Designing a minibinder against a dinitrogenase iron-molybdenum cofactor biosynthesis protein

The target was a dinitrogenase iron-molybdenum cofactor biosynthesis protein from Bacillota, with this sequence: MKIAIPVNENKPGTDICASFGRAPYYMLHDTESKQTEYLANAAAQSQGGAGLRAAQFIIDSGAEAVLTVRCGQNAANVLNAAGVKIYQTTFDKADENLAAFQEGKLNLLTDIHPGFHKHS

The starting design was a minibinder of 84 residues: MIELIIEDLRGLARFSRLIREYIAEKRRQGKELSDEDLEYLRLMLDARRHVFNRAVRRIRRLRRRRRGGHHHHHSSSEAEAAAQ

Predicted starting complex, target first:
């Protein structure tokens, strides 16, 4: 099973990135091989549609789950339609979220309404 | 295997519905499709193609497993070469 996490750095011990679509890297971990790789996000600087481009990138990587702080509705629709499940992170460190996911401790991101608490 | 194929087929239906609803909403608003709208639709179609190709591969794999028995329908649930 491949798991994708938006991250700030391409090294172990990195923090997660709260920006799903504009993260500089995605950490891709394969639970079968136990290999971890870090994929640069070419779309991080794109003019628009970063979340949708990220969703496509994650689908193409073969990930079956994404661990993220939040996810935009359009990106979530694409990921869900492709069978990629979206889980809400609870730690700052990517490694801690990955461990929590593998222990079954992360919840699905069922309320895909980023910023619904940020409305002024 | 068959459950995964079913989920892929459901996903294809969801993509088609999402695309139709997106276009219908723009029409209800009286808006033309912007370049941003066209890029959204292209990305949706790219994702749908990925799921379509995955479903085809899964169907082919299932057919090979059933053809691995080659014969008349053995009652064995194991797809071993010795069953042939």
């Amino acid at each position: 099973m491949k798991i994708a996490i938006p991250v700030n750095e391409n090294k172990p011990g990195t923090d997660i990135c709260a920006s799903f679509g504009r993260a500089p890297y995605y950490m891709l971990h394969d639970t079968e091989s136990k290999q971890t790789e870090y994929l640069a996000n070419a779309a991080a600087q794109s003019q628009g549609g970063a979340g949708l481009r990220a969703a496509q990138f994650i689908i193409d990587s073969g990930a079956e789950a994404v661990l993220t702080v939040r996810c935009g509705q359009n990106a979530a629709n694409v990921l869900n339609a492709a069978g990629v499940k979206i889980y809400q992170t609870t730690f700052d460190k990517a490694d801690e979220n990955l461990a929590a996911f593998q222990e079954g401790k992360l919840n699905l991101l069922t309320d895909i309404h980023p910023g619904f608490h940020k409305h002024s | 295997m068959i459950e995964l194929i079913i989920e892929d087929l459901r996903g294809l239906a969801r993509f088609s519905r999402l695309i139709r609803e997106y276009i219908a909403e723009k029409r209800r608003q009286g808006k033309e499709l912007s370049d941003e709208d066209l890029e959204y639709l292209r990305l949706m179609l790219d994702a749908r193609r990925h799921v379509f190709n995955r479903a085809v591969r899964r169907i082919r794999r299932l057919r090979r497993r059933r053809r691995g028995g080659h014969h008349h329908h053995h009652s064995s649930s194991e797809a071993e070469a010795a069953a042939q």

The site on the target was mostly helical. It offered the nonpolar side chains of Leu52, Ile59, Val78, Ala81 and Ala82, alongside the polar or charged Arg53, Gln56, Asn74 and Asn77. From the binder's first helix, Arg14, Phe15 and Leu18 lay against the target's stretch from Asn77 to Ala82. The binder's second helix crossed the site from Glu39, paired with the target's Arg53, to Arg54, hydrogen-bonded to the backbone of the target's Ala82.

Every structure and binding outcome here was computed, and none was measured. Each trial mutated the best binder so far, the incumbent, and was compared with it.

The first trial put lysine in place of Leu4 and serine in place of Asp46. Predicted affinity for the target improved. Leu4 had made no lasting contact, whereas the lysine just reached the target's Glu64, and position 46 brushed the target's Gln56 both before and after. A positive charge near a glutamate may have helped, but the contacts were light and neither mutation was tested alone. Both were carried forward in the new incumbent.

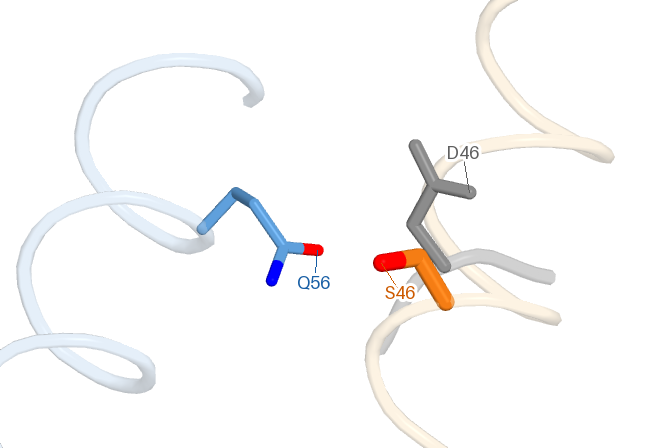
Serine in place of the binder's Asp46, beside the target's Gln56, with the old side chain in gray, the new one in orange and the target's residue in blue. These views use one predicted model apiece and draw its polar contacts as dashes; the text follows the consensus of the predictions, so the two can differ.

Next came methionine in place of Phe15, glutamine in place of Glu39 and tryptophan in place of His50. Our model estimated that these diminished binding. In the incumbent, Phe15 had covered the target's Ala81 and Ala82, Glu39 had formed a salt bridge with its Arg53, and His50 had rested on its Ile59. The variant could not be placed reliably on the target, so the lost ring, the lost charge and the added bulk all remained suspects. The incumbent stayed.

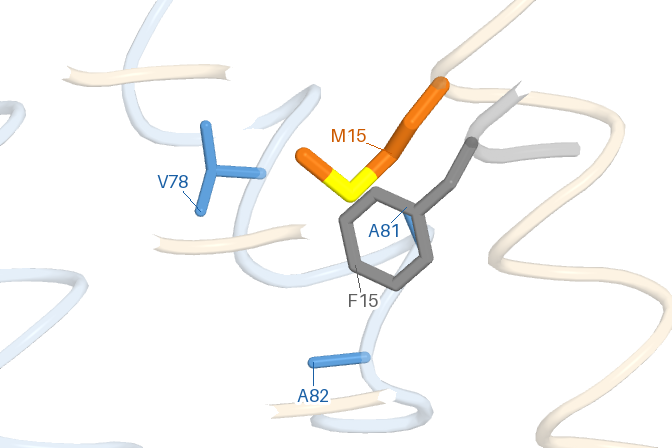
Methionine in place of the binder's Phe15, with the target's Val78, Ala81 and Ala82.

Where alanine stood in place of Leu18, predicted affinity slipped, and the mutation was dropped. The leucine had leaned on the target's Asn77, while the alanine found no stable partner, and the binder's Phe15 also lost its contact with the target's Ala82. Leucine's reach probably helped seat the first helix as a whole.

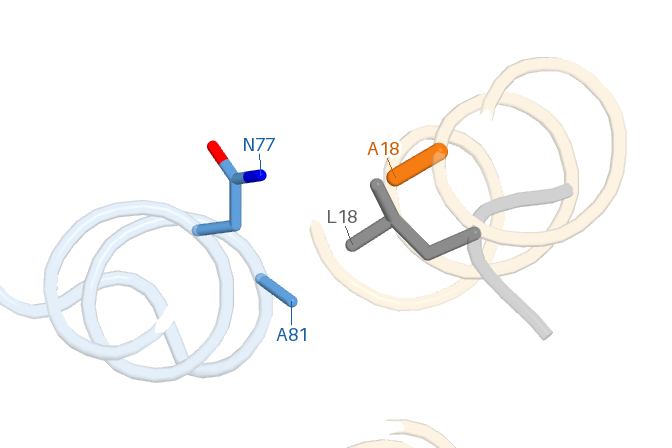
Alanine in place of the binder's Leu18, with the target's Asn77 and Ala81.

The fourth trial put lysine in place of Glu7 and phenylalanine in place of both Tyr40 and Leu43. Predicted affinity worsened greatly. Glu7 had had no regular partner, but Tyr40 had lain against the target's Leu52 and Asn74, and Leu43 against its Leu52 and Gln56. No trustworthy arrangement emerged for the variant. Removing the tyrosine's hydroxyl or crowding position 43 could each have contributed.

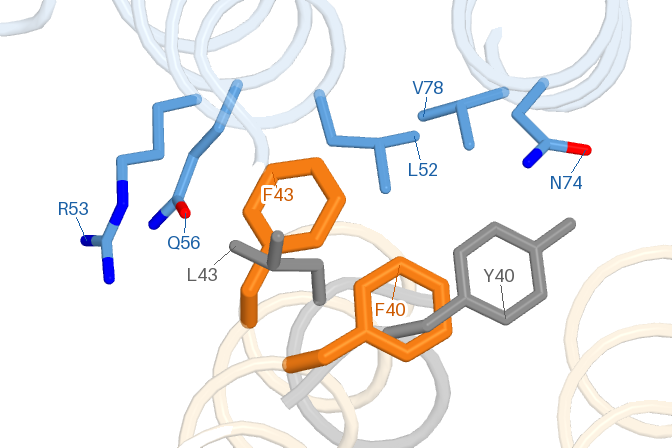
Phenylalanine in place of the binder's Leu43 and Tyr40, with the target's Leu52, Arg53, Gln56, Asn74 and Val78.

For isoleucine in place of both Arg14 and Leu18, with glutamine in place of Glu39, the model estimated weaker binding. The isoleucines failed to keep the old contacts with the target's Ala81 and Asn77, respectively. The neutral glutamine only grazed the target's Arg53, where glutamate had made a salt bridge. Any of these losses might have mattered, and none of the mutations was kept.

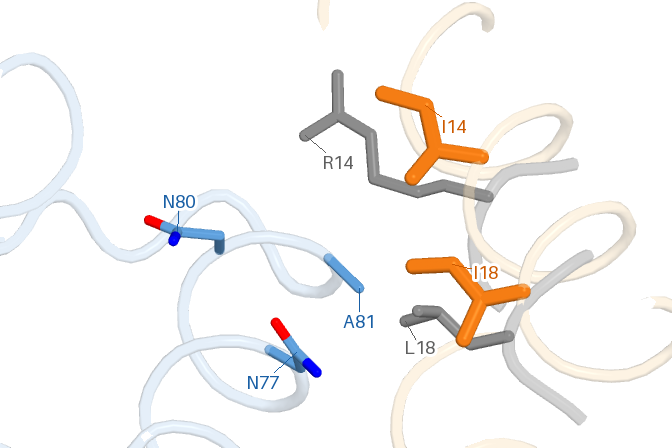
Isoleucine in place of the binder's Leu18 and Arg14, with the target's Asn77, Asn80 and Ala81.

With glutamine in place of Arg14, leucine in place of Ser34 and alanine in place of Leu43, predicted affinity climbed. The glutamine kept the contact with the target's Ala81, and position 34, in a loop, had no settled contact either way. The alanine still met the target's Leu52 but no longer its Gln56. Meanwhile the binder's Tyr40 gained a hydrogen bond to the target's Asn77. A smaller residue one helical turn away may have let that tyrosine settle, though the trial isolated no single cause. All three mutations entered the incumbent.

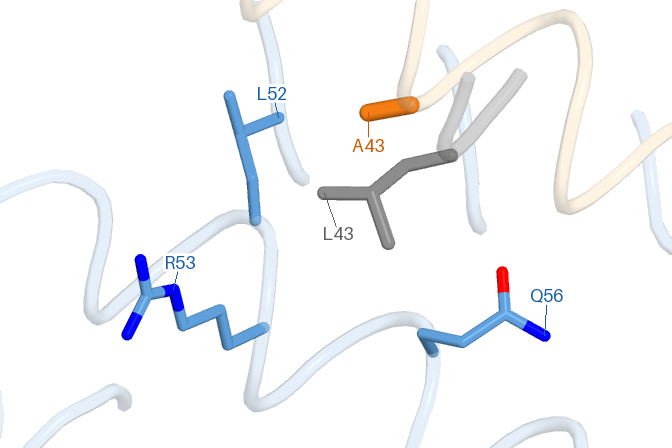
Alanine in place of the binder's Leu43, with the target's Leu52, Arg53 and Gln56.

The seventh trial put tryptophan in place of Arg54. Computed affinity worsened sharply. The arginine had hydrogen-bonded to the backbone of the target's Ala82, and the variant had no dependable position on the target. Arginine carries hydrogen-bond donors at the tip of a long, flexible chain, well suited to reaching a backbone carbonyl, and a rigid indole presumably could not do the same job.

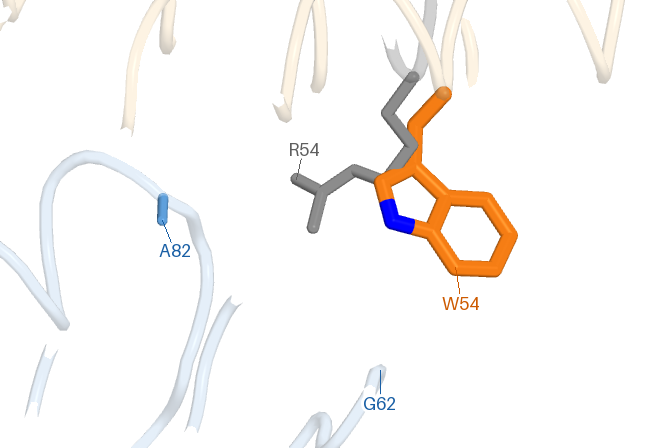
Tryptophan in place of the binder's Arg54, with the target's Gly62 and Ala82.

Our model estimated that isoleucine in place of Val51 greatly diminished binding. Both side chains sat against the target's Ala82, so the contacts did not explain the loss. Since isoleucine is only one carbon larger, a tight fit was one possible reading.

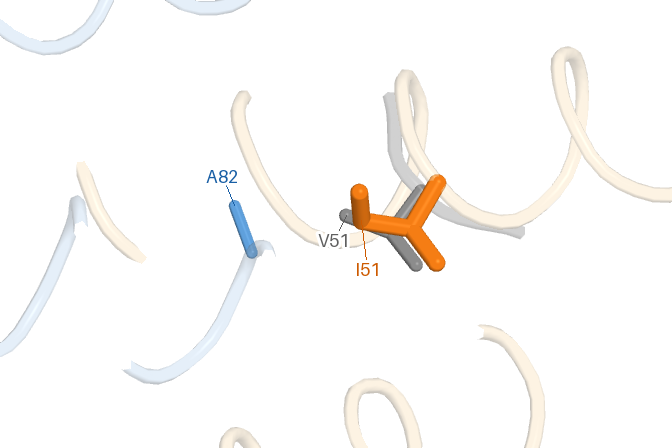
Isoleucine in place of the binder's Val51, with the target's Ala82.

Where glycine stood in place of Glu39, phenylalanine in place of His50 and arginine in place of Val51, predicted affinity fell steeply. The glycine gave up light contacts around the target's Arg53. The phenylalanine reached the target's Ala82 as well as Ile59, and the arginine lay on its Ala82 and Gly83 and hydrogen-bonded to the backbone of its Asn80. But the binder shifted. Its second helix gained contacts with the target's Asn77 and Val78, while its Gln14 and Phe15 left the target's alanines. The new contacts apparently did not repay what was lost.

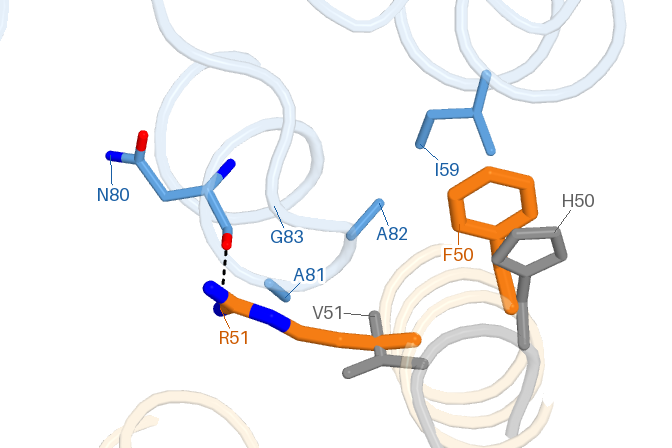
Arginine in place of the binder's Val51 and phenylalanine in place of its His50, with the target's Ile59, Asn80, Ala81, Ala82 and Gly83, and the old binder laid onto the new pose.

The tenth trial put tyrosine in place of Phe15, arginine in place of Glu39 and isoleucine in place of Val51. Predicted affinity was far worse. Phe15 and Val51 had both met the target's Ala82, Glu39 had skimmed its Arg53, and the variant's placement was uncertain. The isoleucine had already been costly alone, so little could be concluded about the others, although an arginine facing an arginine would be expected to repel.

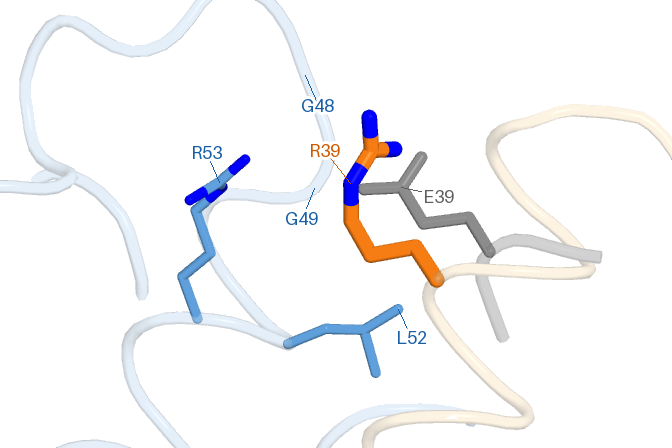
Arginine in place of the binder's Glu39, with the target's Gly48, Gly49, Leu52 and Arg53.

For proline in place of Lys4 and methionine in place of Arg54, the model estimated much weaker binding. In this incumbent, Lys4 formed a salt bridge with the target's Glu64, and Arg54 held the backbone of the target's Ala82. Neither new side chain could offer such a bond, and proline can also disturb a helix. These were only plausible causes, as no convincing complex was obtained.

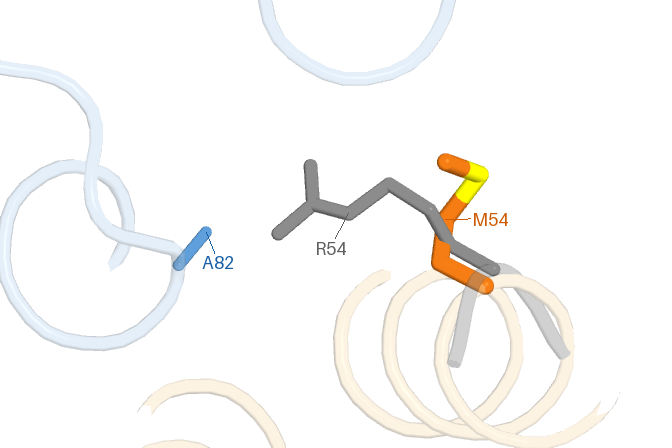
Methionine in place of the binder's Arg54, with the target's Ala82.

With aspartate in place of Gly11, tryptophan in place of Phe15 and glutamine in place of Tyr40, predicted affinity dropped a long way. Gly11 had grazed the target's Ala81, next to the binder's Phe15. Tyr40 had spread over the target's Leu52, Asn74 and Val78 while bonding to its Asn77. The new contacts could not be determined, but charge and bulk beside a nonpolar patch, and the loss of the tyrosine ring, were all possible costs.

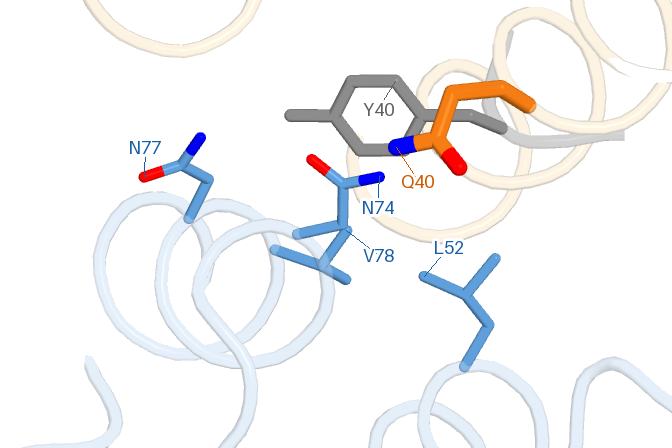
Glutamine in place of the binder's Tyr40, with the target's Leu52, Asn74, Asn77 and Val78, and the variant laid onto the earlier design's pose.

The thirteenth trial put asparagine in place of Leu18. Modelled affinity worsened greatly. Leucine's firm contact with the target's Asn77 became a glancing one with its Asn77 and Ala81, although the binder's Met44 gained a contact with the target's Val78. Together with the alanine result, this suggested that position 18 needed a sizeable nonpolar surface, even opposite a polar residue.

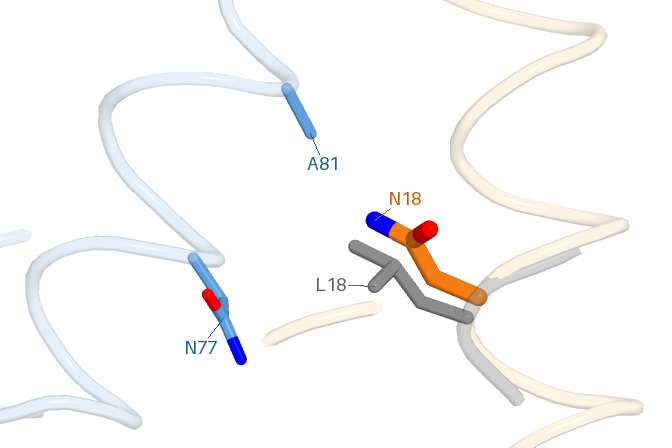
Asparagine in place of the binder's Leu18, with the target's Asn77 and Ala81.

Our model estimated that valine in place of both Leu18 and Ala47 severely diminished binding. The shorter residue at 18 scarcely reached the target's Asn77. Ala47 had bonded through its backbone to the target's Gln56, whereas the valine there pressed on the target's Ile59, Val78 and Ala82. The binder's Met44 also picked up the target's Val78, but Gln14 lost the target's Ala81 and Phe15 lost its Ala82. Either mutation might have loosened the first helix.

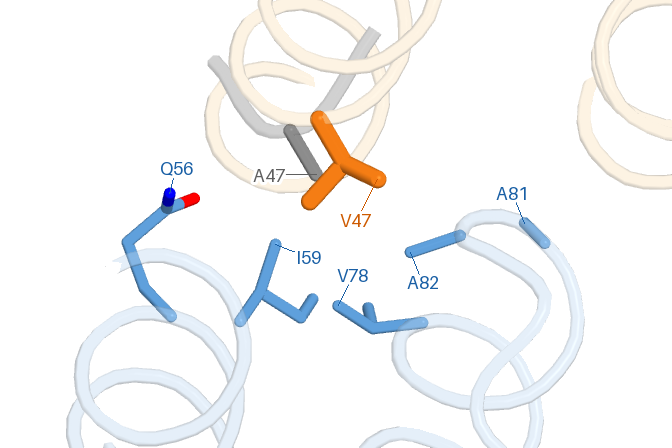
Valine in place of the binder's Ala47, with the target's Gln56, Ile59, Val78, Ala81 and Ala82.

Where alanine stood in place of Gly11 and arginine in place of Gln14, predicted affinity was roughly preserved. The alanine rested on the target's Ala82, where glycine had only brushed Ala81. The arginine kept glutamine's contact with the target's Ala81 and added a hydrogen bond to its backbone. However, the binder's Arg54 lost its bond to the target's Ala82, so gains and losses may have cancelled. The incumbent was retained.

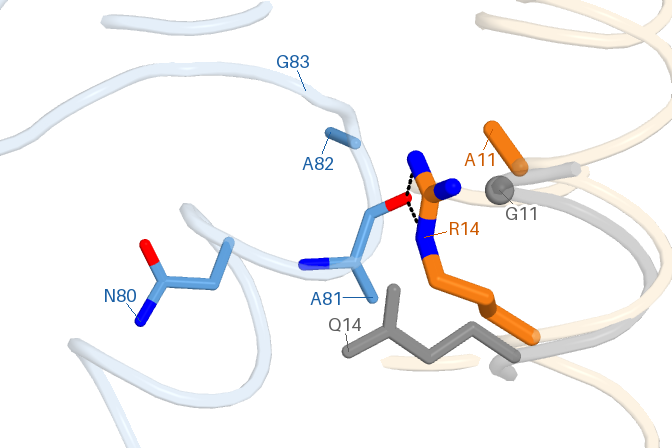
Arginine in place of the binder's Gln14 and alanine in place of its Gly11, with the target's Asn80, Ala81, Ala82 and Gly83.

The sixteenth trial put threonine in place of His50. Predicted affinity improved greatly. Threonine kept the histidine's contact with the target's Ile59 and added a hydrogen bond to its Gln56. With a methyl and a hydroxyl on one compact side chain, it seemed to suit this meeting of nonpolar and polar surfaces. The bulkier tryptophan and phenylalanine had appeared here only in losing combinations. This variant became the incumbent.

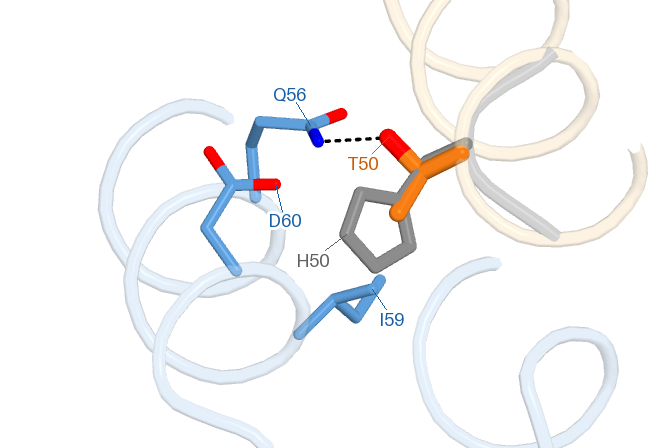
Threonine in place of the binder's His50, with the target's Gln56, Ile59 and Asp60.

For tryptophan in place of Glu39 and leucine in place of Ala47, the model estimated a large loss of binding. The tryptophan lay on the target's Leu52 and Arg53 without the former salt bridge, and the leucine leaned on the target's Gln56 without the backbone hydrogen bond. The binder moved, separating Tyr40 from the target's Asn74 and Asn77, and Ala43 from the target's Leu52. Added bulk probably displaced the second helix.

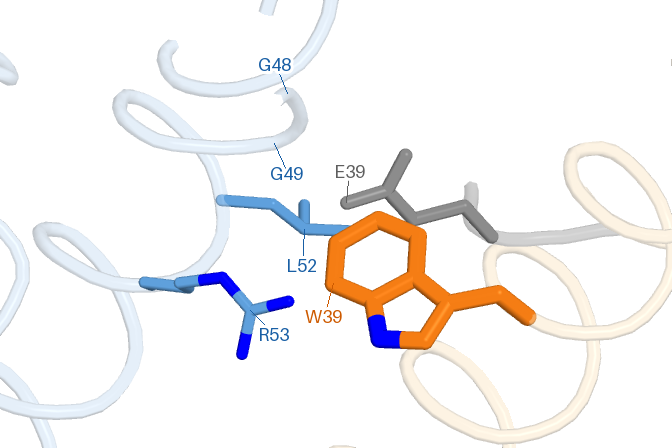
Tryptophan in place of the binder's Glu39, with the target's Gly48, Gly49, Leu52 and Arg53.

With phenylalanine in place of Lys4 and alanine in place of Val51, predicted affinity fell sharply. The salt bridge to the target's Glu64 disappeared, though the alanine still touched its Ala82. The binder shifted, bringing Tyr40 and Ala43 onto the target's Val78 and taking Gln14 and Phe15 off its Ala81. The lost charge, the smaller side chain or both could have been responsible.

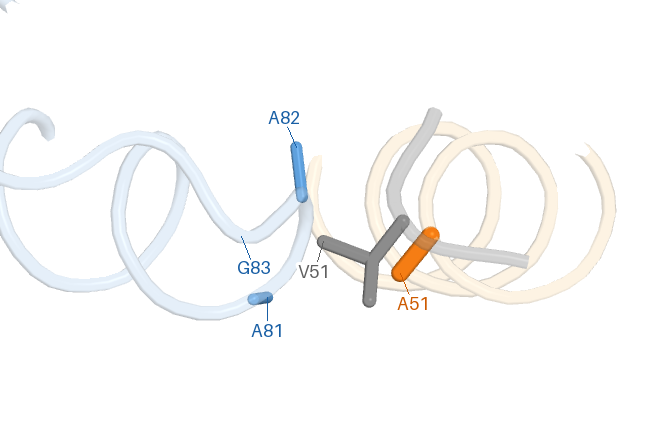
Alanine in place of the binder's Val51, with the target's Ala81, Ala82 and Gly83, and the old binder laid onto the new pose.

The best design overall came from the sixteenth trial: MIEKIIEDLRGLAQFSRLIREYIAEKRRQGKELLDEDLEYLRAMLSARRTVFNRAVRRIRRLRRRRRGGHHHHHSSSEAEAAAQ

It carried lysine in place of Leu4, glutamine in place of Arg14, leucine in place of Ser34, alanine in place of Leu43, serine in place of Asp46 and threonine in place of His50. Its interface was modelled with confidence, and it was predicted to bind far better than the starting design.

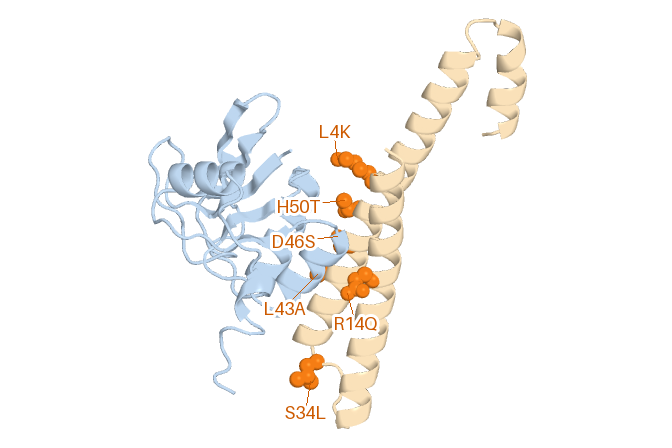
The whole final complex, with the target in pale blue, the binder in pale orange and the side chains that differ from the start as orange spheres.

On the binder's first helix, the predictions favored phenylalanine at 15 over the target's Val78, Ala81 and Ala82, and leucine at 18 against its Asn77. Lysine at 4 paired with the target's Glu64, and either glutamine or arginine at 14 covered its Ala81.

On the second helix, they favored long side chains at the ends of the interface: glutamate at 39 for the target's Arg53, tyrosine at 40 for its Leu52, Asn74 and Asn77, and arginine at 54 for the backbone of its Ala82. Between these they favored small residues. The binder's Ala43 and Val51 fitted against the target's Leu52 and Ala82, while its Ser46, Thr50 and Ala47 backbone hydrogen-bonded to the target's Gln56.

The evidence was clearest at binder positions 18, 50, 51 and 54, each of which was mutated alone. Those predictions favored threonine at 50 and argued against a small or polar residue at 18, a larger one at 51, or giving up arginine at 54. Less certainly, the combined mutations argued against replacing Phe15 or Tyr40, removing the charges at 4 and 39, or adding bulk at 43, 47 and 50.